# Minibinder variants against a bacterial short-chain dehydrogenase/reductase

Target, a bacterial short-chain dehydrogenase/reductase (SDR): MATGTKGSLIHMGSQMGHVGGPNRALYCASKWALEGMNKAFALDLAAHGIRSNTIAPTFIETPLTKPYFEDPAFKASVLEKIKIGRIGAPEDLMGAVLFLAGDASAMMTGTSLVVDGGWTAE

Starting design, a 64-residue minibinder: MPRRTLIFERGGERTTVTVDDEASYERAIRDYLERIAPFLIIDPDVIPSIQVFDGDNPLDIRVN

Folding the sequences together gives this model.
């Protein structure tokens, strides 16, 4: 018997898919469009037992992005918006990915799981 | 854990991995998240994705 879920598509969006940001017009446009595309995928794929959702993270620090956060003014502006008070790490996204990939999220399709430390809550 | 197929996409690059234990599954996802983090900040033309399918037989899902 089918489990009701045969696949899970997880698109990496952004907090800027749900709010705007200065100097980020094209970035915001692309991430907002992704949320719309995700809903269309969810509708088209549901009959195939496939769910489609986004994860919407805040800024994530890795060795490759760390230089951006060495600018104290930029880092302060980011931390003002991340209400939890720290830059995100890849570990902060692991739970969201595992949740959306598994059966615990079987009723979730066409939506977004926001993991942004409170950025979009204000 | 049951066998799953993971498809990781970033731009035109696509990698398919089949995993059958929890450690390999989590490692594959973590490695990918670490590689895409720079694109999550600055690149509007790249939408990274993870597709997870039960078994060995993923659907070929394309935009369009």
């Amino acid at each position: 018997m089918a489990t009701g879920t045969k696949g899970s598509l997880i698109h990496m969006g952004s907090q800027m898919g749900h709010v705007g940001g200065p100097n980020r017009a094209l970035y915001c446009a692309s991430k907002w469009a992704l949320e719309g595309m995700n809903k269309a995928f969810a509708l088209d794929l549901a009959a195939h037992g496939i769910r489609s959702n986004t994860i919407a993270p805040t800024f994530i620090e890795t060795p490759l992005t760390k230089p951006y956060f060495e600018d104290p003014a930029f880092k302060a502006s980011v931390l003002e918006k991340i209400k939890i008070g720290r830059i995100g790490a890849p570990e902060d996204l692991m739970g969201a990915v595992l949740f959306l990939a598994g059966d615990a999220s079987a009723m979730m399709t066409g939506t977004s799981l926001v993991v942004d430390g409170g950025w979009t809550a204000e | 854990m049951p066998r799953r197929t993971l498809i990781f996409e970033r731009g035109g690059e696509r990698t398919t991995v089949t995993v059958d234990d929890e450690a390999s599954y989590e490692r594959a996802i973590r490695d990918y998240l670490e590689r895409i983090a720079p694109f999550l900040i600055i690149d509007p033309d790249v939408i990274p994705s993870i597709q997870v399918f039960d078994g060995d037989n993923p659907l070929d899902i394309r935009v369009n």

The site combined an exposed strand edge with a largely hydrophobic surface. Binder P48, I50, V52 and D54, in and just before strand 3, formed backbone hydrogen bonds with target M12, I10, S8 and K6, respectively. Binder helix 1 lay across target L93, M94, V97 and L98, while its far end and the following loop reached target Y27 and the stretch from F59 to F69. The binder's tail covered target L9, F41, L45 and I50.

Every structure and outcome described here was computed, not measured. Each variant was made from and compared with the parent sequence, meaning the best design so far, which at first was the starting design. All mutations were in the binder.

1. I29Y/P44L/D54Q ranked worse than the parent sequence and was dropped. Y29 kept the contacts with target M94 and V97 and added L98. L44 lay against target L26 and Y27 but lacked proline's backbone hydrogen bond to target S30, and Q54 no longer paired with target K6. Binder E34 also came near the like charge of target E91. These costs may have outweighed the added packing, although no mutation was tested alone.

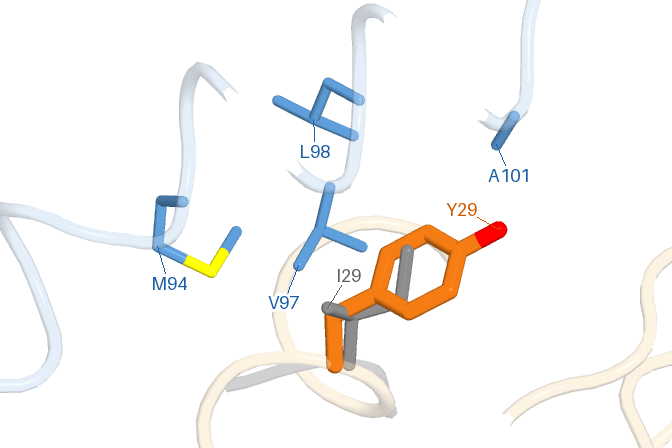
I29Y beside target M94, V97 and L98, with the old side chain in gray, the new one in orange and target residues in blue. These views use one predicted model apiece and draw its polar contacts as dashes; the description keeps to bonds found in a majority of the models.

2. P38A/L40Y/I47L ranked about the same, so the parent sequence stayed. Y40 retained the backbone hydrogen bond to target Y27 and added packing against target Y27 and F59. Meanwhile, A38 gave up most of proline's contact with target L64 and T65, and L47 only grazed target L34. The gain and losses may have offset each other.

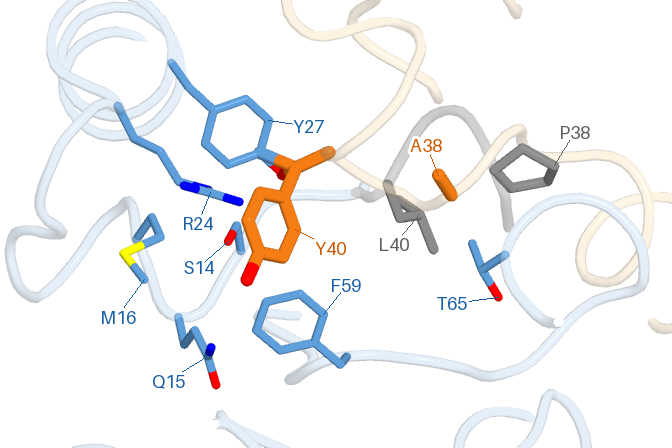
L40Y and P38A, with target R24, Y27, F59 and T65.

3. With L40F/I42F/V63L, the ranking hardly moved, and nothing was kept. F40 settled among target F59, T65, Y68, F69 and F74, a mostly aromatic group suited to a phenyl ring, while binder P38 took over its backbone hydrogen bond to target Y27. F42 switched from target Y68 to L26 and Y27, and L63 stayed on target F41. The end of the helix seemed able to rearrange without net benefit.

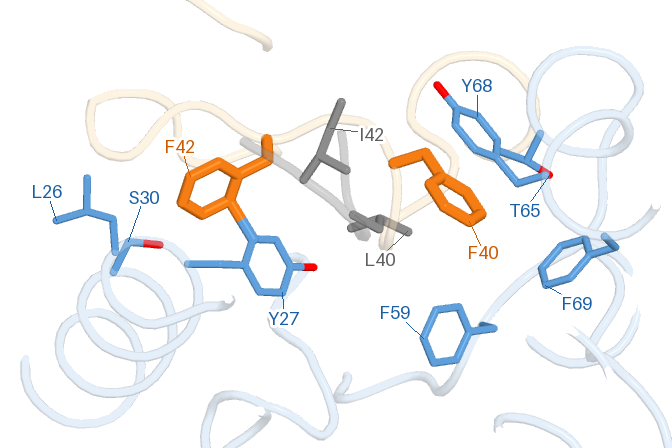
L40F and I42F near target L26, Y27, F59, Y68 and F69, with the old binder laid onto the new pose.

4. R30K/I36M/P38K was about as likely to bind as the parent sequence, by the model, and was set aside. K30 preserved the salt bridge to target E91, and M36 remained on target M12, consistent with each keeping its chemical character. K38 had little of proline's contact with target L64 and T65, which again suggested that this contact was dispensable.

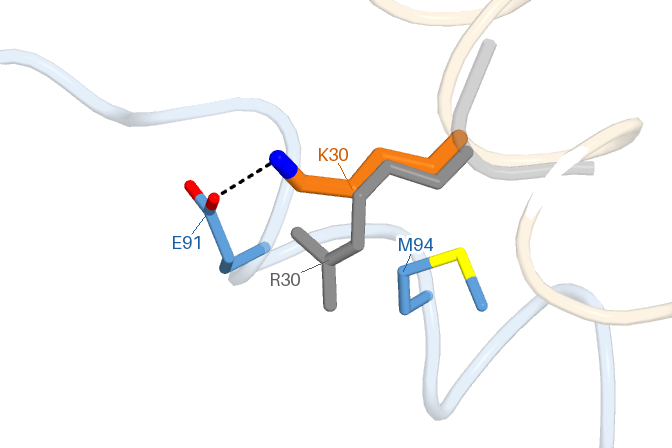
R30K with target E91 and M94.

5. L40I alone ranked level with the parent sequence and was not adopted. Both residues made a hydrogen bond to target Y27 through the backbone, an interaction that an exchange between similarly sized hydrophobic side chains need not disturb.

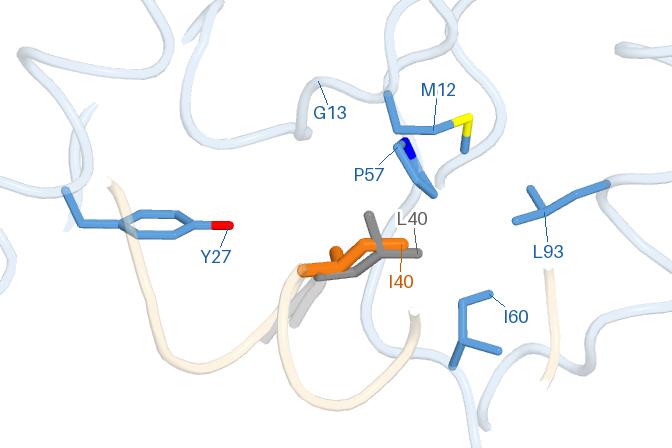
L40I among target M12, Y27, P57 and I60.

6. I42V made no real difference to the ranking, and I42 stayed. Isoleucine had rested on target Y68, whereas valine, one carbon smaller, only brushed target Y27 and Y68. Close packing at this loop position appeared to contribute little.

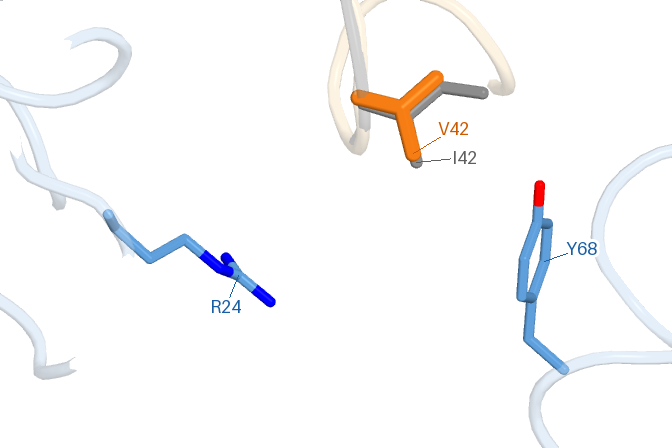
I42V with target R24 and Y68.

7. L33W/P38M/Q51F was less likely to bind, by the model, and was rejected. In helix 1, L33 had fitted against target L93, M94 and V97; W33 kept only L93 of these and reached target M12. Nearby, binder E34, I36 and A37 lost contacts, suggesting that the bulky indole disturbed the seating of the helix. M38 touched target L64 and Y68, and F51 remained on target L9, but either could have shared in the decline.

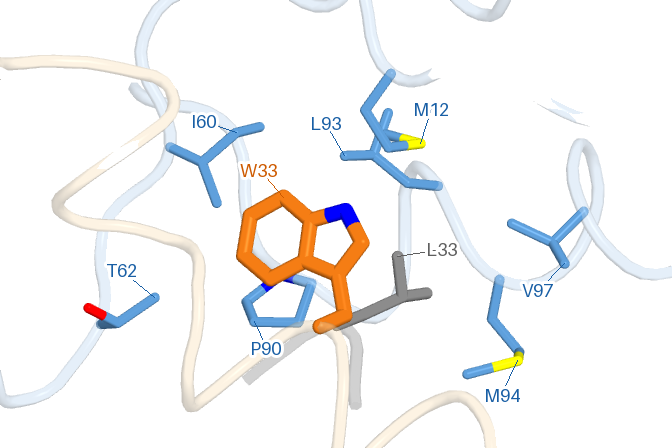
L33W among target M12, L93, M94 and V97.

8. I47A left the ranking essentially unchanged and was not carried forward. Even alanine's methyl group reached target L34, as isoleucine had, so this loop position did not seem to need a large side chain.

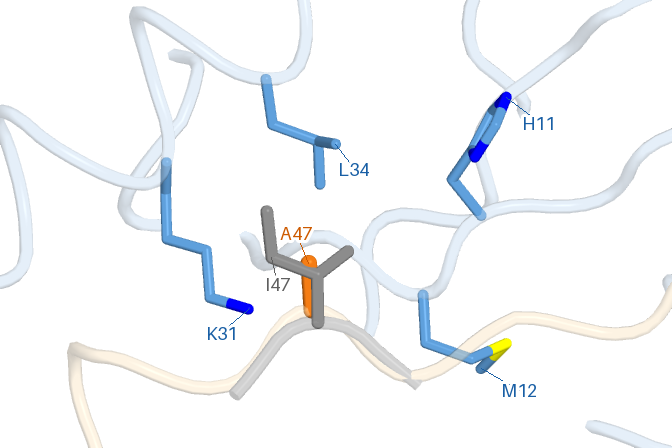
I47A with target H11, M12, K31 and L34.

9. L40V ranked on a par with the parent sequence, which was retained. Valine lost the backbone hydrogen bond to target Y27, and its neighbors shifted: binder A37 moved from target I60 to L64, and binder F39 picked up target F59 and T65. These new contacts may have compensated, in keeping with an adaptable helix end.

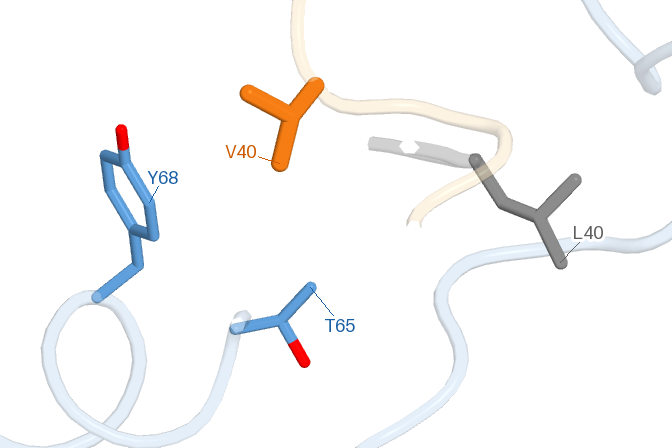
L40V near target T65 and Y68, with the old binder laid onto the new pose.

10. E26Y/D43I/I61F ranked neither better nor worse and was not kept. Y26 held target M94 but lost L98, and position 43 remained at the fringe of the interface. In the tail, F61 touched only target L9, where isoleucine had also reached L45 and I50. Small gains elsewhere, such as binder L40 meeting target M12, may have balanced these losses.

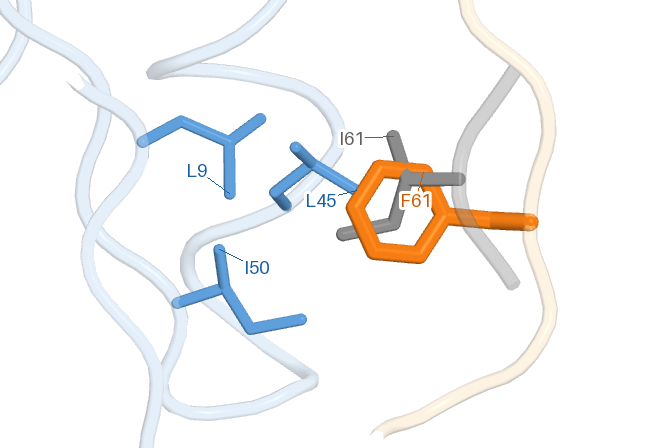
I61F with target L9, L45 and I50.

11. I50F/V52H/F53D ranked far worse and was discarded. In the parent sequence, binder I50 and V52 paired with the target strand and set their side chains against target V97 and A101, while F53 covered target G7 and I50. The variant could not be placed reliably, so its contacts were unknown. Larger or more polar residues plausibly disrupted the close fit of strand 3, though their separate effects were unresolved.

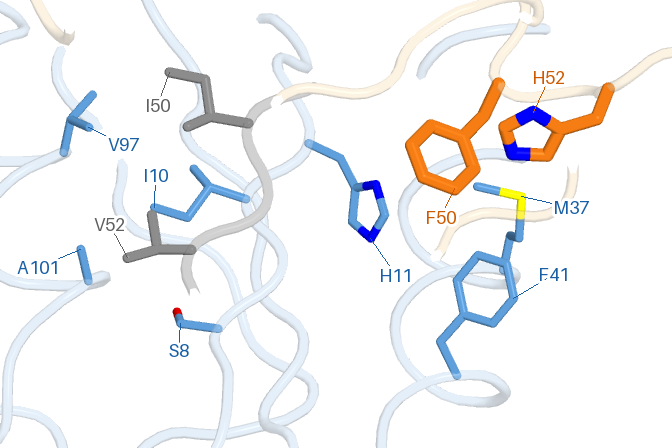
I50F and V52H laid onto the earlier design's pose, near target S8, I10, V97 and A101.

12. R30G/I50W/I61K was far less likely to bind, by the model, and the parent sequence stood. No dependable pose emerged. Glycine removed the side chain that formed the salt bridge to target E91, tryptophan added bulk where binder I50 had met target V97, and lysine put a charge where I61 had met target L9, L45 and I50. Any of these could have been damaging.

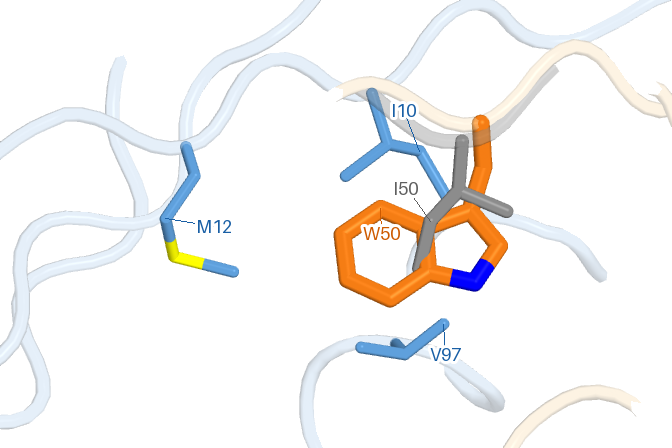
I50W with target I10, M12 and V97.

13. L33S by itself ranked far worse and was rejected. Leucine had filled the hydrophobic patch formed by target L93, M94 and V97, and with serine the binder's placement became uncertain. A small, polar side chain probably could not cover that patch, which pointed to binder L33 as an anchor.

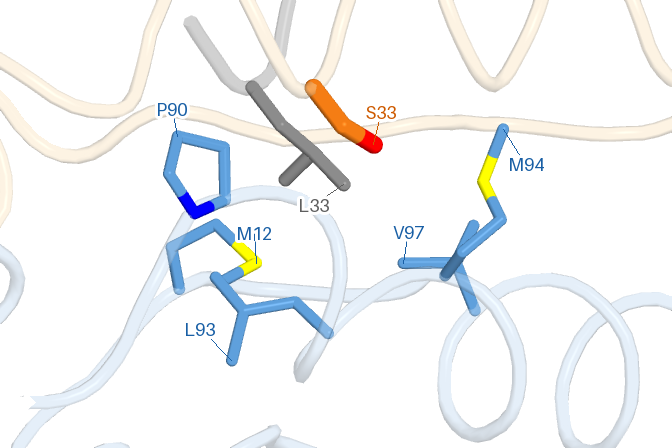
L33S among target M12, P90, L93, M94 and V97.

14. R35Q ranked better and became the parent sequence. R35, in helix 1, had made no consistent contact with the target, and Q35 only skimmed target L64, so the contacts did not explain the gain. Removing a positive charge may have helped indirectly, perhaps through the binder's own helix.

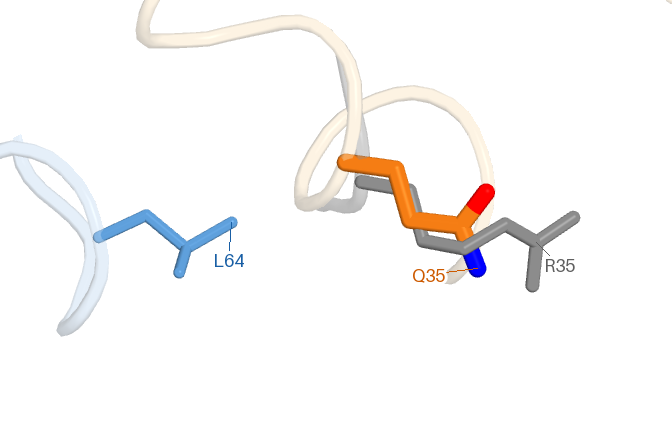
R35Q beside target L64.

15. L33K ranked far worse than the new parent sequence and was dropped. Leucine had been in contact with target M12, L93, M94 and V97, whereas the lysine variant had no trustworthy pose. Lysine is long enough to reach these residues, but burying its charge among them would probably be costly. Like serine, it suggested a need for a hydrophobic residue here.

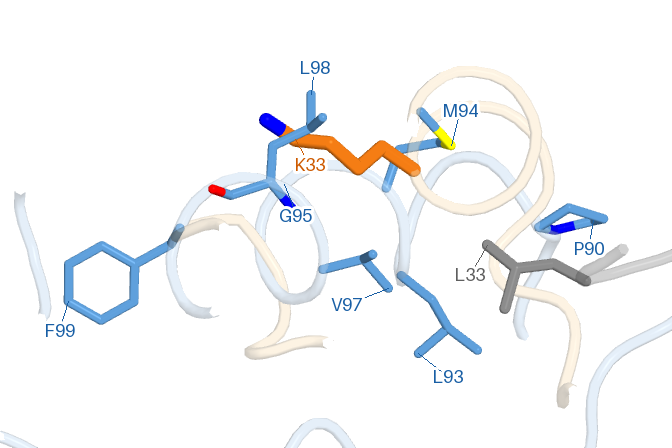
L33K laid onto the earlier design's pose, near target L93, M94, V97 and L98.

16. F53S left the binder about as likely to bind, by the model, and was not adopted from this variant. Phenylalanine had lain on target G7, while serine made only glancing contact with target T5, K6 and G7. Binder D54 lost its backbone pairing with target K6, but binder D43 gained a hydrogen bond to target S30 and binder L59 reached target G7. This end of strand 3 seemed to tolerate loosening.

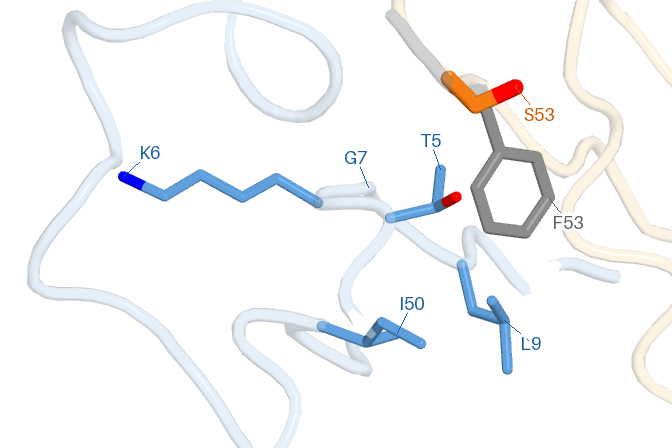
F53S with target T5, K6, G7, L9 and I50.

17. V52L made the binder far less likely to bind, by the model, so valine stayed. Leucine kept both the backbone pairing with target S8 and the contact with target A101. Farther away, binder F39 lost its backbone hydrogen bond to target Y27, and binder L40 left target I60. The local contacts did not account for so large a drop, but a longer side chain in a tight space may have shifted the binder.

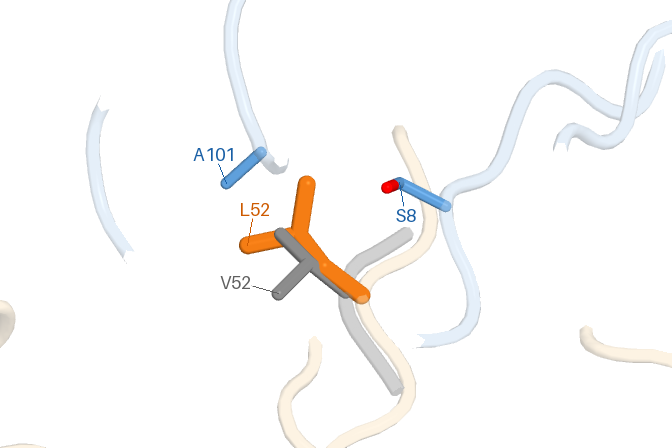
V52L with target S8 and A101.

18. R4K/E26R/F53S was more likely to bind, by the model, and became the parent sequence. In strand 1, K4 lost arginine's faint contact with target A101. R26 lay on target M94 and L98 as glutamate had, and S53 again sat loosely by target T5, K6 and G7. Binder R30, L59 and I61 gained contacts with target P90, G7 and M1, respectively. F53S alone had been neutral, suggesting a role for the other mutations or the combination. A positive charge at position 26 might suit the target helix bearing E91, but R26 formed no salt bridge with it.

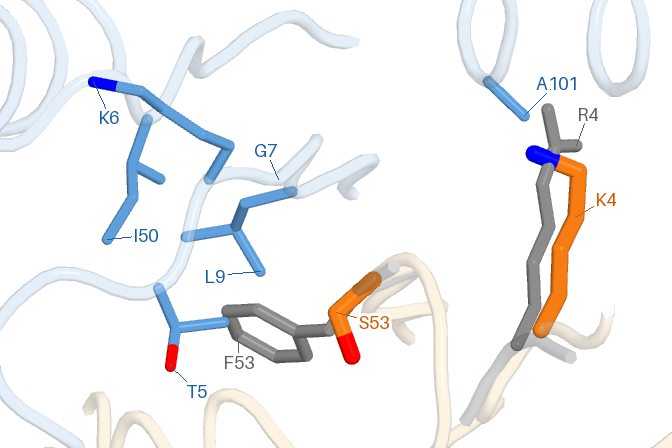
F53S and R4K, with target T5, K6, G7 and A101.

The best design overall was variant 18, which carried R4K/E26R/R35Q/F53S relative to the starting design. It ranked far better than the start, and its interface was predicted with confidence.

Final sequence: MPRKTLIFERGGERTTVTVDDEASYRRAIRDYLEQIAPFLIIDPDVIPSIQVSDGDNPLDIRVN

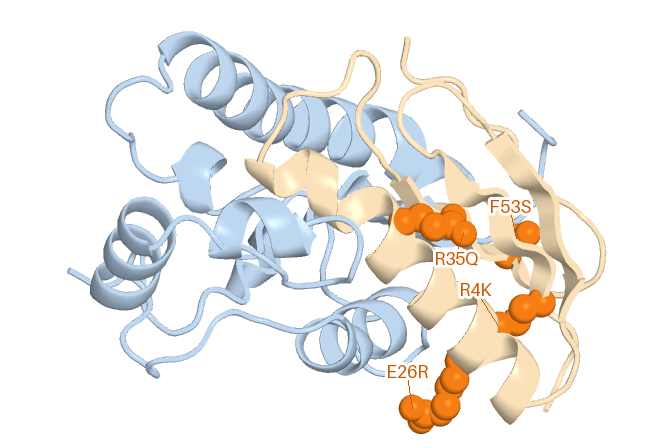
The whole final complex, with the target in pale blue, the binder in pale orange and side chains that differ from the start as orange spheres.

Against this target, the predictions favored a hydrophobic helix face beside a closely fitted strand. The clearest requirement was leucine at binder position 33, against target L93, M94 and V97. Serine and lysine were strongly disfavored there, and tryptophan appeared in a variant that ranked worse. Binder Y25, I29 and I36 extended that face, while arginine or lysine at position 30 paired with target E91.

Along the strand, the favored designs kept backbone pairing through binder P48, I50 and V52, with compact, beta-branched side chains at 50 and 52. Even leucine was poorly tolerated at 52. Both variants with an aromatic residue at 50 ranked far worse, though each carried other mutations. In the tail, hydrophobic residues at 61 and 63 covered target L9 and F41.

Binder positions 38, 40, 42, 47 and 53 accepted varied side chains, and the improvements came with polar or charged replacements that added little direct contact. The predictions therefore favored varying the margins of the interface while keeping charge, polarity and extra bulk out of its hydrophobic center.